Swapping residues in a nanobody against a papain-family peptidase

The target was a peptidase C1A papain C-terminal domain-containing protein from Brassicaceae.

Target sequence, possibly one domain of the protein: MYIWTGGCWAFSAVAAVEGVTKIARGNLVSLSEQQLLDCDREHNNGCSGGIMSDAFSYIIKNRGIASEQAYPFQMKEGICRYNGRPTASIRGFQTVPSNNERALLEAVSRQPVSVSIDADGPGFMHYSGGVYDEPYCGTSVNHAVTFVGYGTSPEGIKYWLAKNSWGETWGENGYIRIRRDVEWPQGMCGVAQYAFYPVA

Starting nanobody, numbered sequentially rather than by an antibody scheme: QVQLQESGGGSVQAGGSLRLSCVASGSTSSIKLMDWYRQAPGKQRELVAGISKSGRTLYGDFVKGRFTISRDNAKNTVYLQMDSLKPEDTAVYYCAAKTVFFGRPIITYWGHGTQVTVSS

A model of the two together, with the target as the first chain:
């Protein structure tokens, strides 16, 4: 059982579905994390934790997910209020081969990918910019983010570009660049261990 | 809401030691990180040390090796053991609690500060 703090799993899953929906349909839609927090309860646990692959399974079984406007975020879990009117759907999901940053790169090159990360260290919370290269980051995943790209800094440091769910005042406007292609298979902060992406 | 109260400040000769304490009260279950910051007159507030709920730590470059952050979860208390103090360590020391809740932006709660004065 994966116990991640708060609703980060729902934010990561929704960001990935929003991304692949934009790619497939050409327009960006805002989708409901609250629906996942309230309604995806078979294997996920609302604000007590969850995993993005179970969120994708819920969306597939439910035949879709509502817009943020139709099912707004309420900052707490509640009773499921979904009324059967989806804005987006997915037909499946895939698990990125574990401990393989090359496989992760291939997946991220095509679409946003939900990624588990060890964010327990104080360095992650204090992150304000630059390529995150914390030597004691750890690999015991406890948080979820969404990889939306990758690159190389002007200093030559390879990185993943990740969207976090802690608001725009954290990091680089709500994003973090995490060192890519490290010497251990788990990746920086364990980012290569548990990654998933929806299939439109 | 979270309230923080620092204690343990005071005056000490260079080379001496002090131990600061910070007691958290209120909605403490939402705290992910406890920090010590300091601010000398005319300077910006700077991070001294931080400790996560699981006990992982980070230190500012200037204090690594001389200061030790620790916590007692049962007492909701965080400590800063300050050894080999220098006059440059003279500042007001603030406890801070960083909270993450329900996908909201990080909220930082601040204590009122405790004065540390190191004389030569």
């Amino acid at each position: 059982m994966y116990i991640w703090t708060g609703g980060c799993w729902a934010f990561s899953a929704v960001a990935a579905v929003e991304g692949v929906t934009k790619i497939a349909r050409g327009n960006l839609v805002s989708l409901s994390e609250q629906q996942l927090l309230d309604c995806d309860r078979e294997h996920n646990n609302g604000c007590s934790g969850g995993i993005m692959s179970d969120a994708f399974s819920y969306i597939i079984k439910n035949r879709g997910i509502a817009s943020e406007q139709a099912y707004p975020f309420q900052m707490k879990e509640g009773i499921c209020r979904y009324n059967g009117r989806p804005t987006a759907s997915i037909r499946g999901f895939q698990t990125v081969p574990s401990n393989n940053e090359r496989a992760l790169l291939e997946a991220v090159s095509r679409q946003p990918v939900s990624v588990s990360i060890d964010a327990d260290g104080p360095g992650f919370m204090h992150y304000s910019g630059g390529v995150y290269d914390e030597p004691y980051c750890g690999t015991s995943v406890n948080h979820a983010v969404t990889f939306v790209g990758y690159g190389t800094s002007p200093e030559g440091i390879k990185y993943w570009l990740a969207k976090n769910s802690w608001g725009e005042t954290w990091g680089e406007n709500g994003y973090i660049r995490i060192r890519r292609d490290v010497e251990w298979p788990q990746g920086m902060c364990g980012v290569a261990q548990y990654a998933f992406y929806p299939v439109a | 809401q979270v309230q923080l109260q620092e204690s343990g400040g005071g005056s000490v000769q260079a080379g001496g030691s002090l131990r600061l304490s910070c007691v958290a009260s209120g909605s403490t279950s939402s705290i992910k990180l406890m920090d010590w910051y300091r601010q000398a007159p005319g300077k910006q507030r700077e991070l001294v040390a931080g400790i996560s709920k699981s006990g992982r730590t980070l230190y500012g470059d200037f204090v690594k090796g001389r200061f030790t952050i620790s916590r007692d979860n049962a007492k909701n208390t965080v400590y800063l053991q300050m050894d080999s103090l220098k006059p440059e360590d003279t500042a007001v020391y603030y406890c801070a609690a960083k909270t993450v809740f329900f996908g909201r932006p990080i909220i930082t709660y601040w204590g009122h500060g405790t004065q540390v004065t190191v004389s030569s």

Every structure and every effect on binding described here was predicted by computer, not measured.

1. The first variant carried two swaps in the nanobody's CDR1, L33S and D35H. L33 had rested against target P122, M125 and H126, and D35 had hydrogen-bonded to that same histidine. Predicted binding was weaker, so the starting design remained the parent sequence. S33 still reached P122 and M125, H35 lay against P122, and binder Y37 took over the bond to H126. Farther off, binder I106 gained a backbone bond to target W166, while binder S52 lost its bond to target D120. Losing the aspartate's pairing with H126 may have mattered, but the two swaps could not be judged separately.

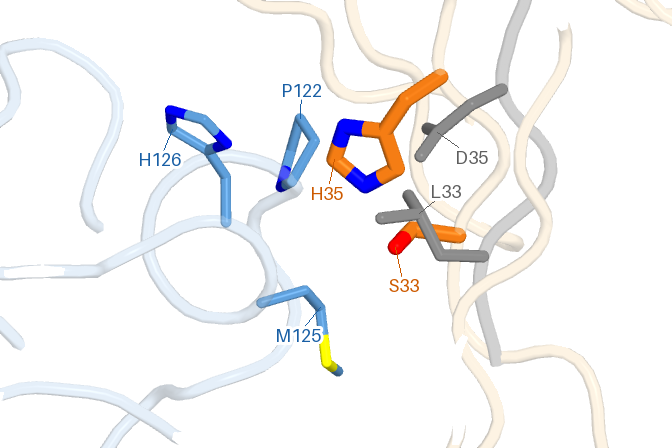
L33S and D35H beside target P122, M125 and H126, with old side chains in gray, new ones in orange and target residues in blue. Throughout, dashed lines are the polar contacts of just the one model drawn; the text follows the consensus of the predictions, so the two can differ.

2. Next, D35I changed only the aspartate that bonded to target H126. This was predicted to diminish binding sharply, and the nanobody could not be placed on the target with confidence. An isoleucine side chain cannot hydrogen-bond, which suggested that the histidine needed a suitable polar partner here.

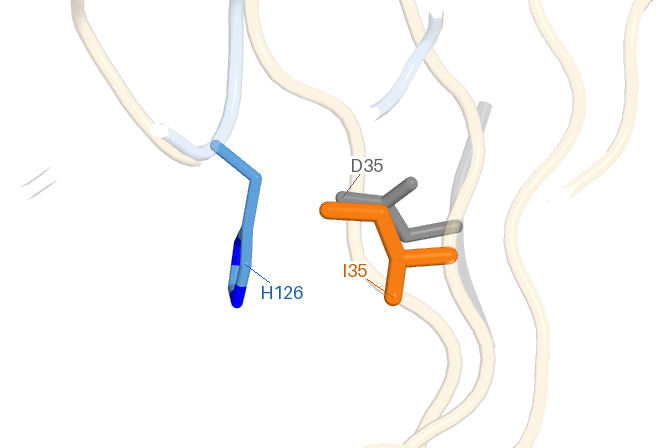
D35I with target H126.

3. G50Y in CDR2 came together with V100P in CDR3. G50 had only grazed target P122, whereas V100 had sat against target M125 and W166. The variant was a far poorer predicted binder, with no reliable model of the complex. Tyrosine may have been too large for the space by P122, or proline may have distorted CDR3, or both.

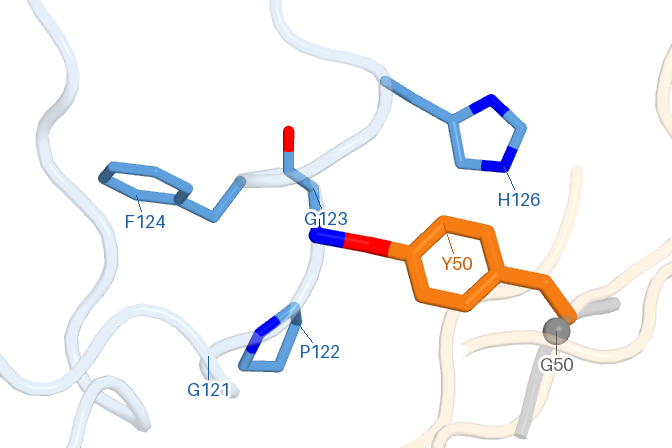
G50Y facing target G121, P122, G123, F124 and H126.

4. L58V shortened a CDR2 side chain that leaned on target P122. The swap was predicted to be harmful. Valine still touched P122, so the contacts did not explain the loss, though a shorter side chain that branches close to the backbone may have fitted the proline ring less well.

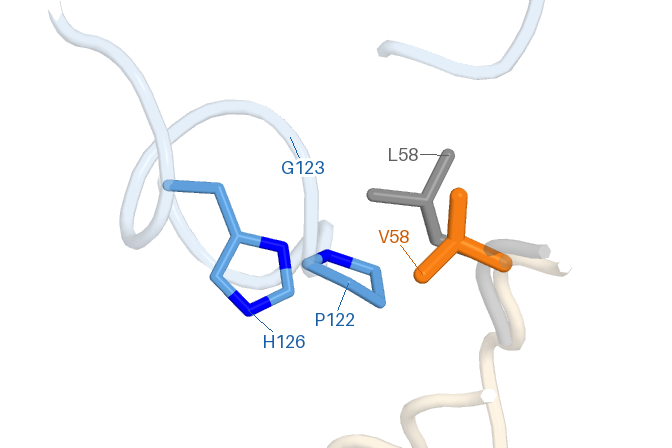
L58V near target P122, G123 and H126.

5. R56N and L58M were made together in CDR2. R56 had formed salt bridges with target D118 and D120, lain along D120 and G121, and hydrogen-bonded to the backbone of target C137; L58 had touched target P122. Predicted binding was much weaker. N56 hydrogen-bonded to the side chain and backbone of D120, and M58 reached both P122 and H126 of the target. The likeliest reading was that neutral hydrogen bonds could not replace the arginine's interactions, although this variant alone could not assign the loss to either swap.

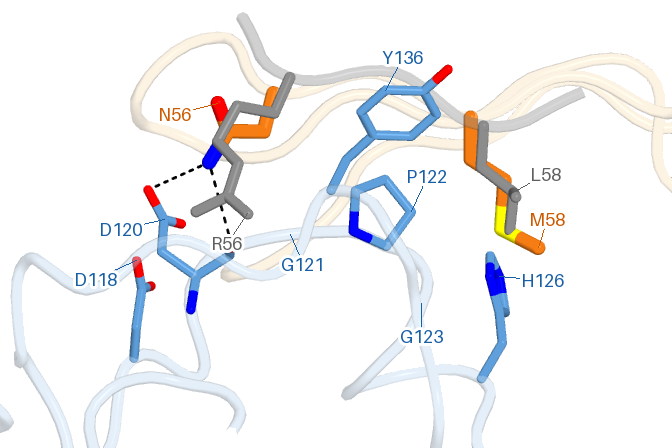
R56N and L58M among target residues including D118, D120, P122 and H126.

6. R56T, on its own, replaced the arginine that bridged target D118 and D120. It was predicted to be very harmful. Threonine settled against target G121 and P122, the salt bridges were gone, and binder S52 lost its bond to D120. This acidic patch appeared to favor arginine's combination of reach and positive charge.

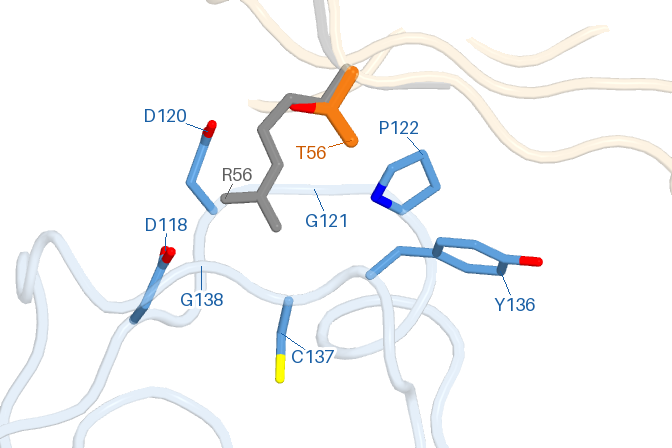
R56T with target D118, D120, G121, P122 and their neighbors.

7. S54T in CDR2 was paired with G103W in CDR3. S54 had hydrogen-bonded to target D120, and G103 had made only faint contact with target F11, F73 and S165. Together they made a poorer predicted binder. T54 kept the bond and pressed against D120, while W103 lay on target F73 and M75, and binder R104 lost its contact with M75. The tryptophan may simply have displaced a neighbor while stiffening the loop, but a cost from the threonine could not be excluded.

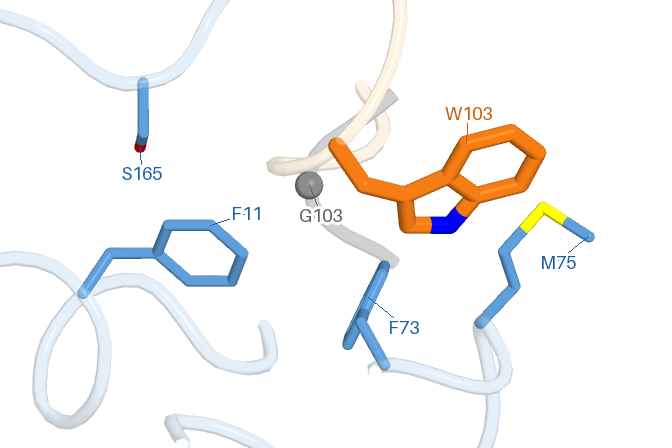
G103W beside target F11, F73, M75 and S165.

8. R56D reversed the charge of the CDR2 residue that paired with target D118 and D120. Predicted binding was far weaker. No trustworthy arrangement of the two proteins emerged, probably because the swap both removed the salt bridges and set one carboxylate against two others.

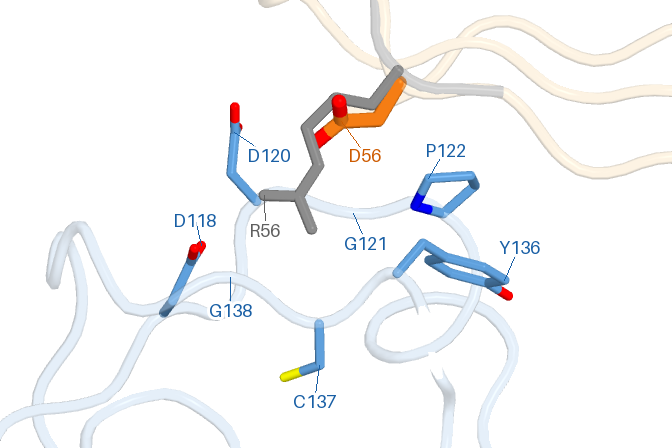
R56D facing target D118, D120 and nearby residues.

9. R56P put a rigid ring in place of the same arginine, the partner of target D118, D120 and C137. This was predicted to diminish binding, though less severely than the earlier swaps there. Proline only brushed target D120, G121 and P122, and binder S52 no longer nestled against D120. The missing salt bridges again offered a reason for the loss, but the contacts did not show why proline cost less than threonine.

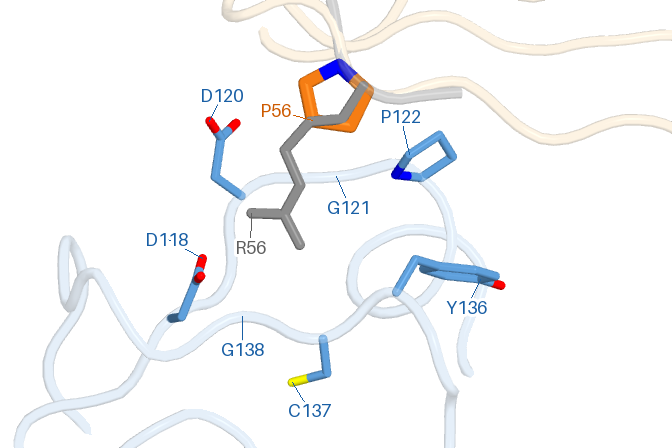
R56P near target residues including D118, D120, G121 and P122.

10. L33V in CDR1 was combined with R104T in CDR3. L33 had touched target P122, M125 and H126, and R104 had rested on target M75. The pair was predicted to boost binding, and this variant became the parent sequence. V33 kept P122 and M125 but gave up H126, and T104 stayed on M75. Evidently residue 33 did not have to reach the histidine. Compact side chains may have fitted with less strain, but the contacts did not explain the gain, and neither swap could be credited alone.

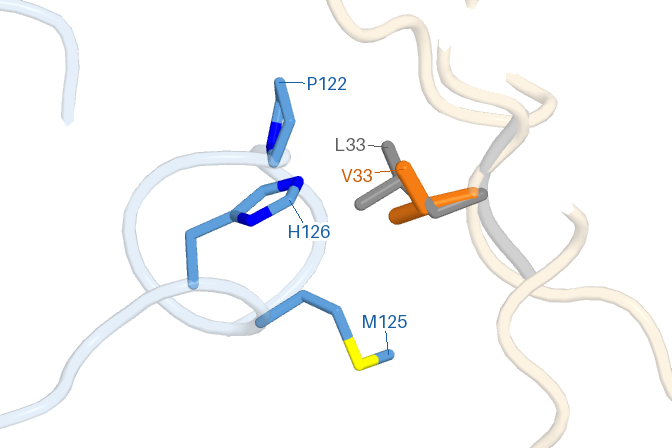
L33V against target P122, M125 and H126.

11. G103D changed a CDR3 glycine that, in the new parent sequence, shared a backbone-to-backbone hydrogen bond with target S165. The result was a poorer predicted binder. Aspartate preserved that bond and added a contact with target F11, but an aromatic ring offers little to a negative charge. Since the variant with tryptophan here had also lost ground, the loop may have preferred glycine's small size and flexibility.

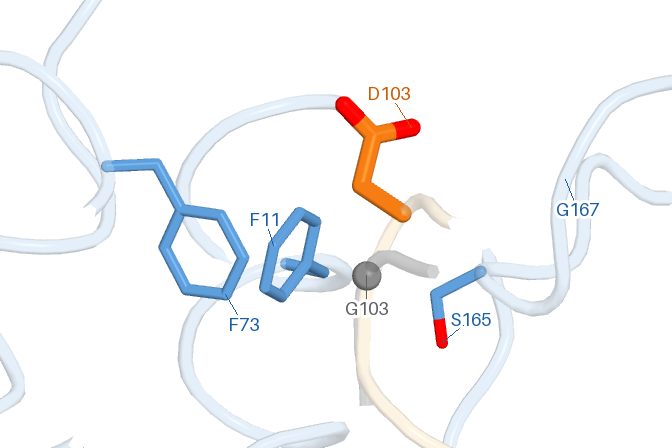
G103D with target F11, F73, S165 and G167.

12. S52G removed a CDR2 side chain that hydrogen-bonded to target D120. Predicted binding was stronger, and the swap joined the parent sequence. Glycine itself hardly met the target, but the backbones of binder K53 and S54 now both bonded to D120. Binder V33 also reached target G121, while R56 no longer lay along D120 and G121. Glycine plausibly let the loop settle around the aspartate, trading one side-chain bond for two from the backbone.

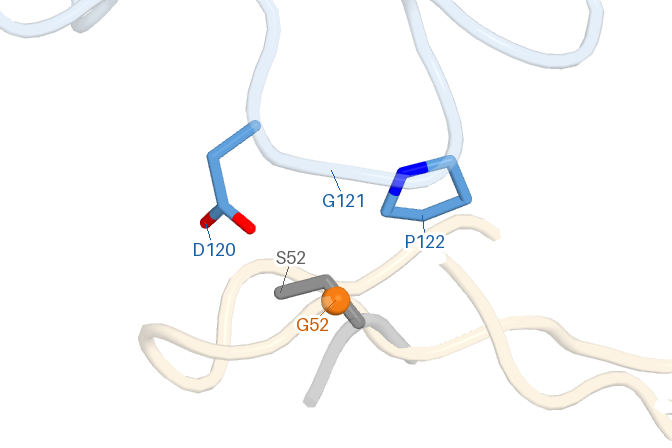
S52G next to target D120, G121 and P122.

13. L58M was now made alone, at a CDR2 leucine that by this point touched both P122 and H126 of the target. It was predicted to be harmless but brought no clear gain, so the parent sequence kept leucine. Methionine made the same contacts, as might be expected of a hydrophobic side chain of similar size. Although the background differed, this pointed to R56N as the main cause of the loss in variant 5.

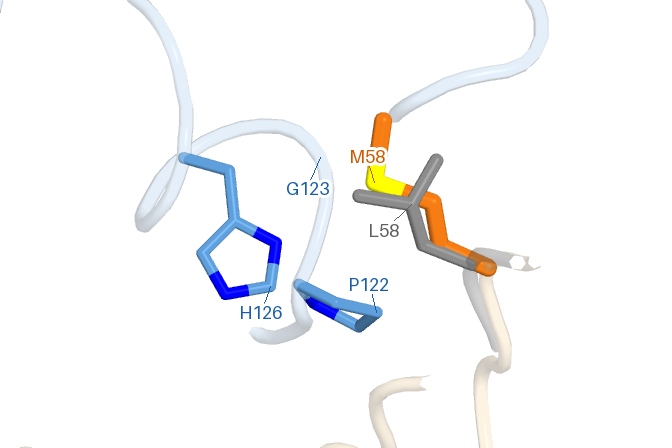
L58M beside target P122, G123 and H126.

14. F101P replaced a CDR3 phenylalanine that lay against target C47. The swap was predicted to be helpful and was carried forward. Proline only skimmed target G6 and C47, and binder I106 lost its contact with target W170, so the contacts did not account for the improvement. One possibility was that proline held CDR3 in a shape suited to the target.

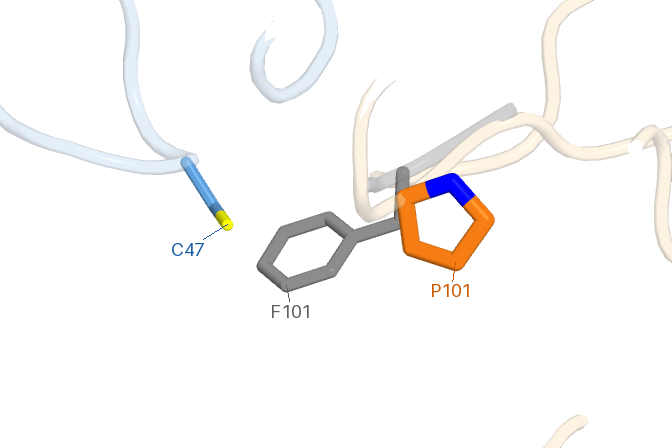
F101P with target C47.

15. G50F placed an aromatic ring at the CDR2 glycine that lay just within reach of target P122. It was predicted to diminish binding greatly, and the swap was dropped. As with tyrosine in variant 3, the complex could not be modelled with confidence. This time there was no second swap, which strengthened the inference that the position had no room for a large ring.

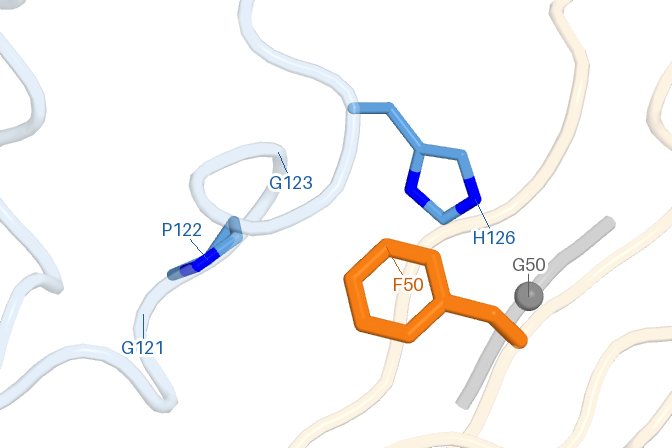
G50F facing target G121, P122, G123 and H126.

The best design overall was variant 14, which carried L33V, S52G, F101P and R104T. It was a far better predicted binder than the starting nanobody, and its interface was modelled with confidence.

Final sequence: QVQLQESGGGSVQAGGSLRLSCVASGSTSSIKVMDWYRQAPGKQRELVAGIGKSGRTLYGDFVKGRFTISRDNAKNTVYLQMDSLKPEDTAVYYCAAKTVPFGTPIITYWGHGTQVTVSS

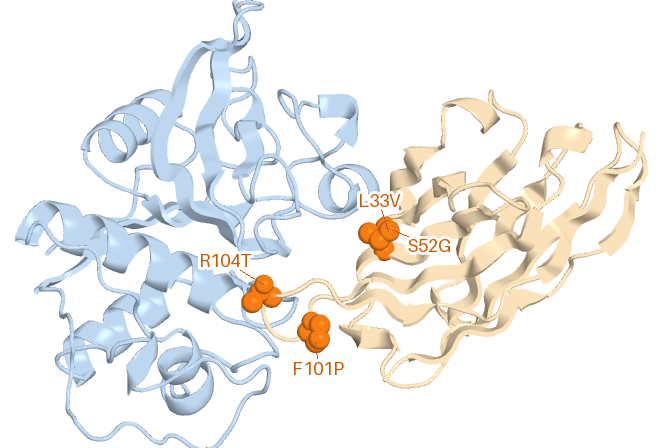
The whole final complex, with the target in pale blue, the nanobody in pale orange and the side chains that differ from the start as orange spheres.

So what did this target want from a binder? At its acidic D118 and D120, the predictions favored arginine at binder position 56, with glycine at 52 and hydrogen bonds to D120 from binder K53 and S54. At target H126, they favored aspartate at binder position 35. Around target P122, M125 and H126, they favored moderately sized hydrophobic side chains on the binder: leucine or methionine at 58, and valine at 33, which was tested only alongside threonine at 104.

In the final model, binder K32, V100 and I106 covered target W166, and binder L47 and K98 flanked target H126, though none of these was tested singly. Binder F102, T104 and P105 together met target F11, C47, F73 and M75, and binder G103 and T104 bonded to target S165. Within CDR3, the predictions favored proline at 101 and glycine at 103.

The predictions went most strongly against replacing binder R56, putting isoleucine at 35 or adding an aromatic ring at 50. Nor did they reliably reward extra contacts: every swap that was kept made a side chain smaller, which suggested that fit and loop shape mattered more here than added bulk.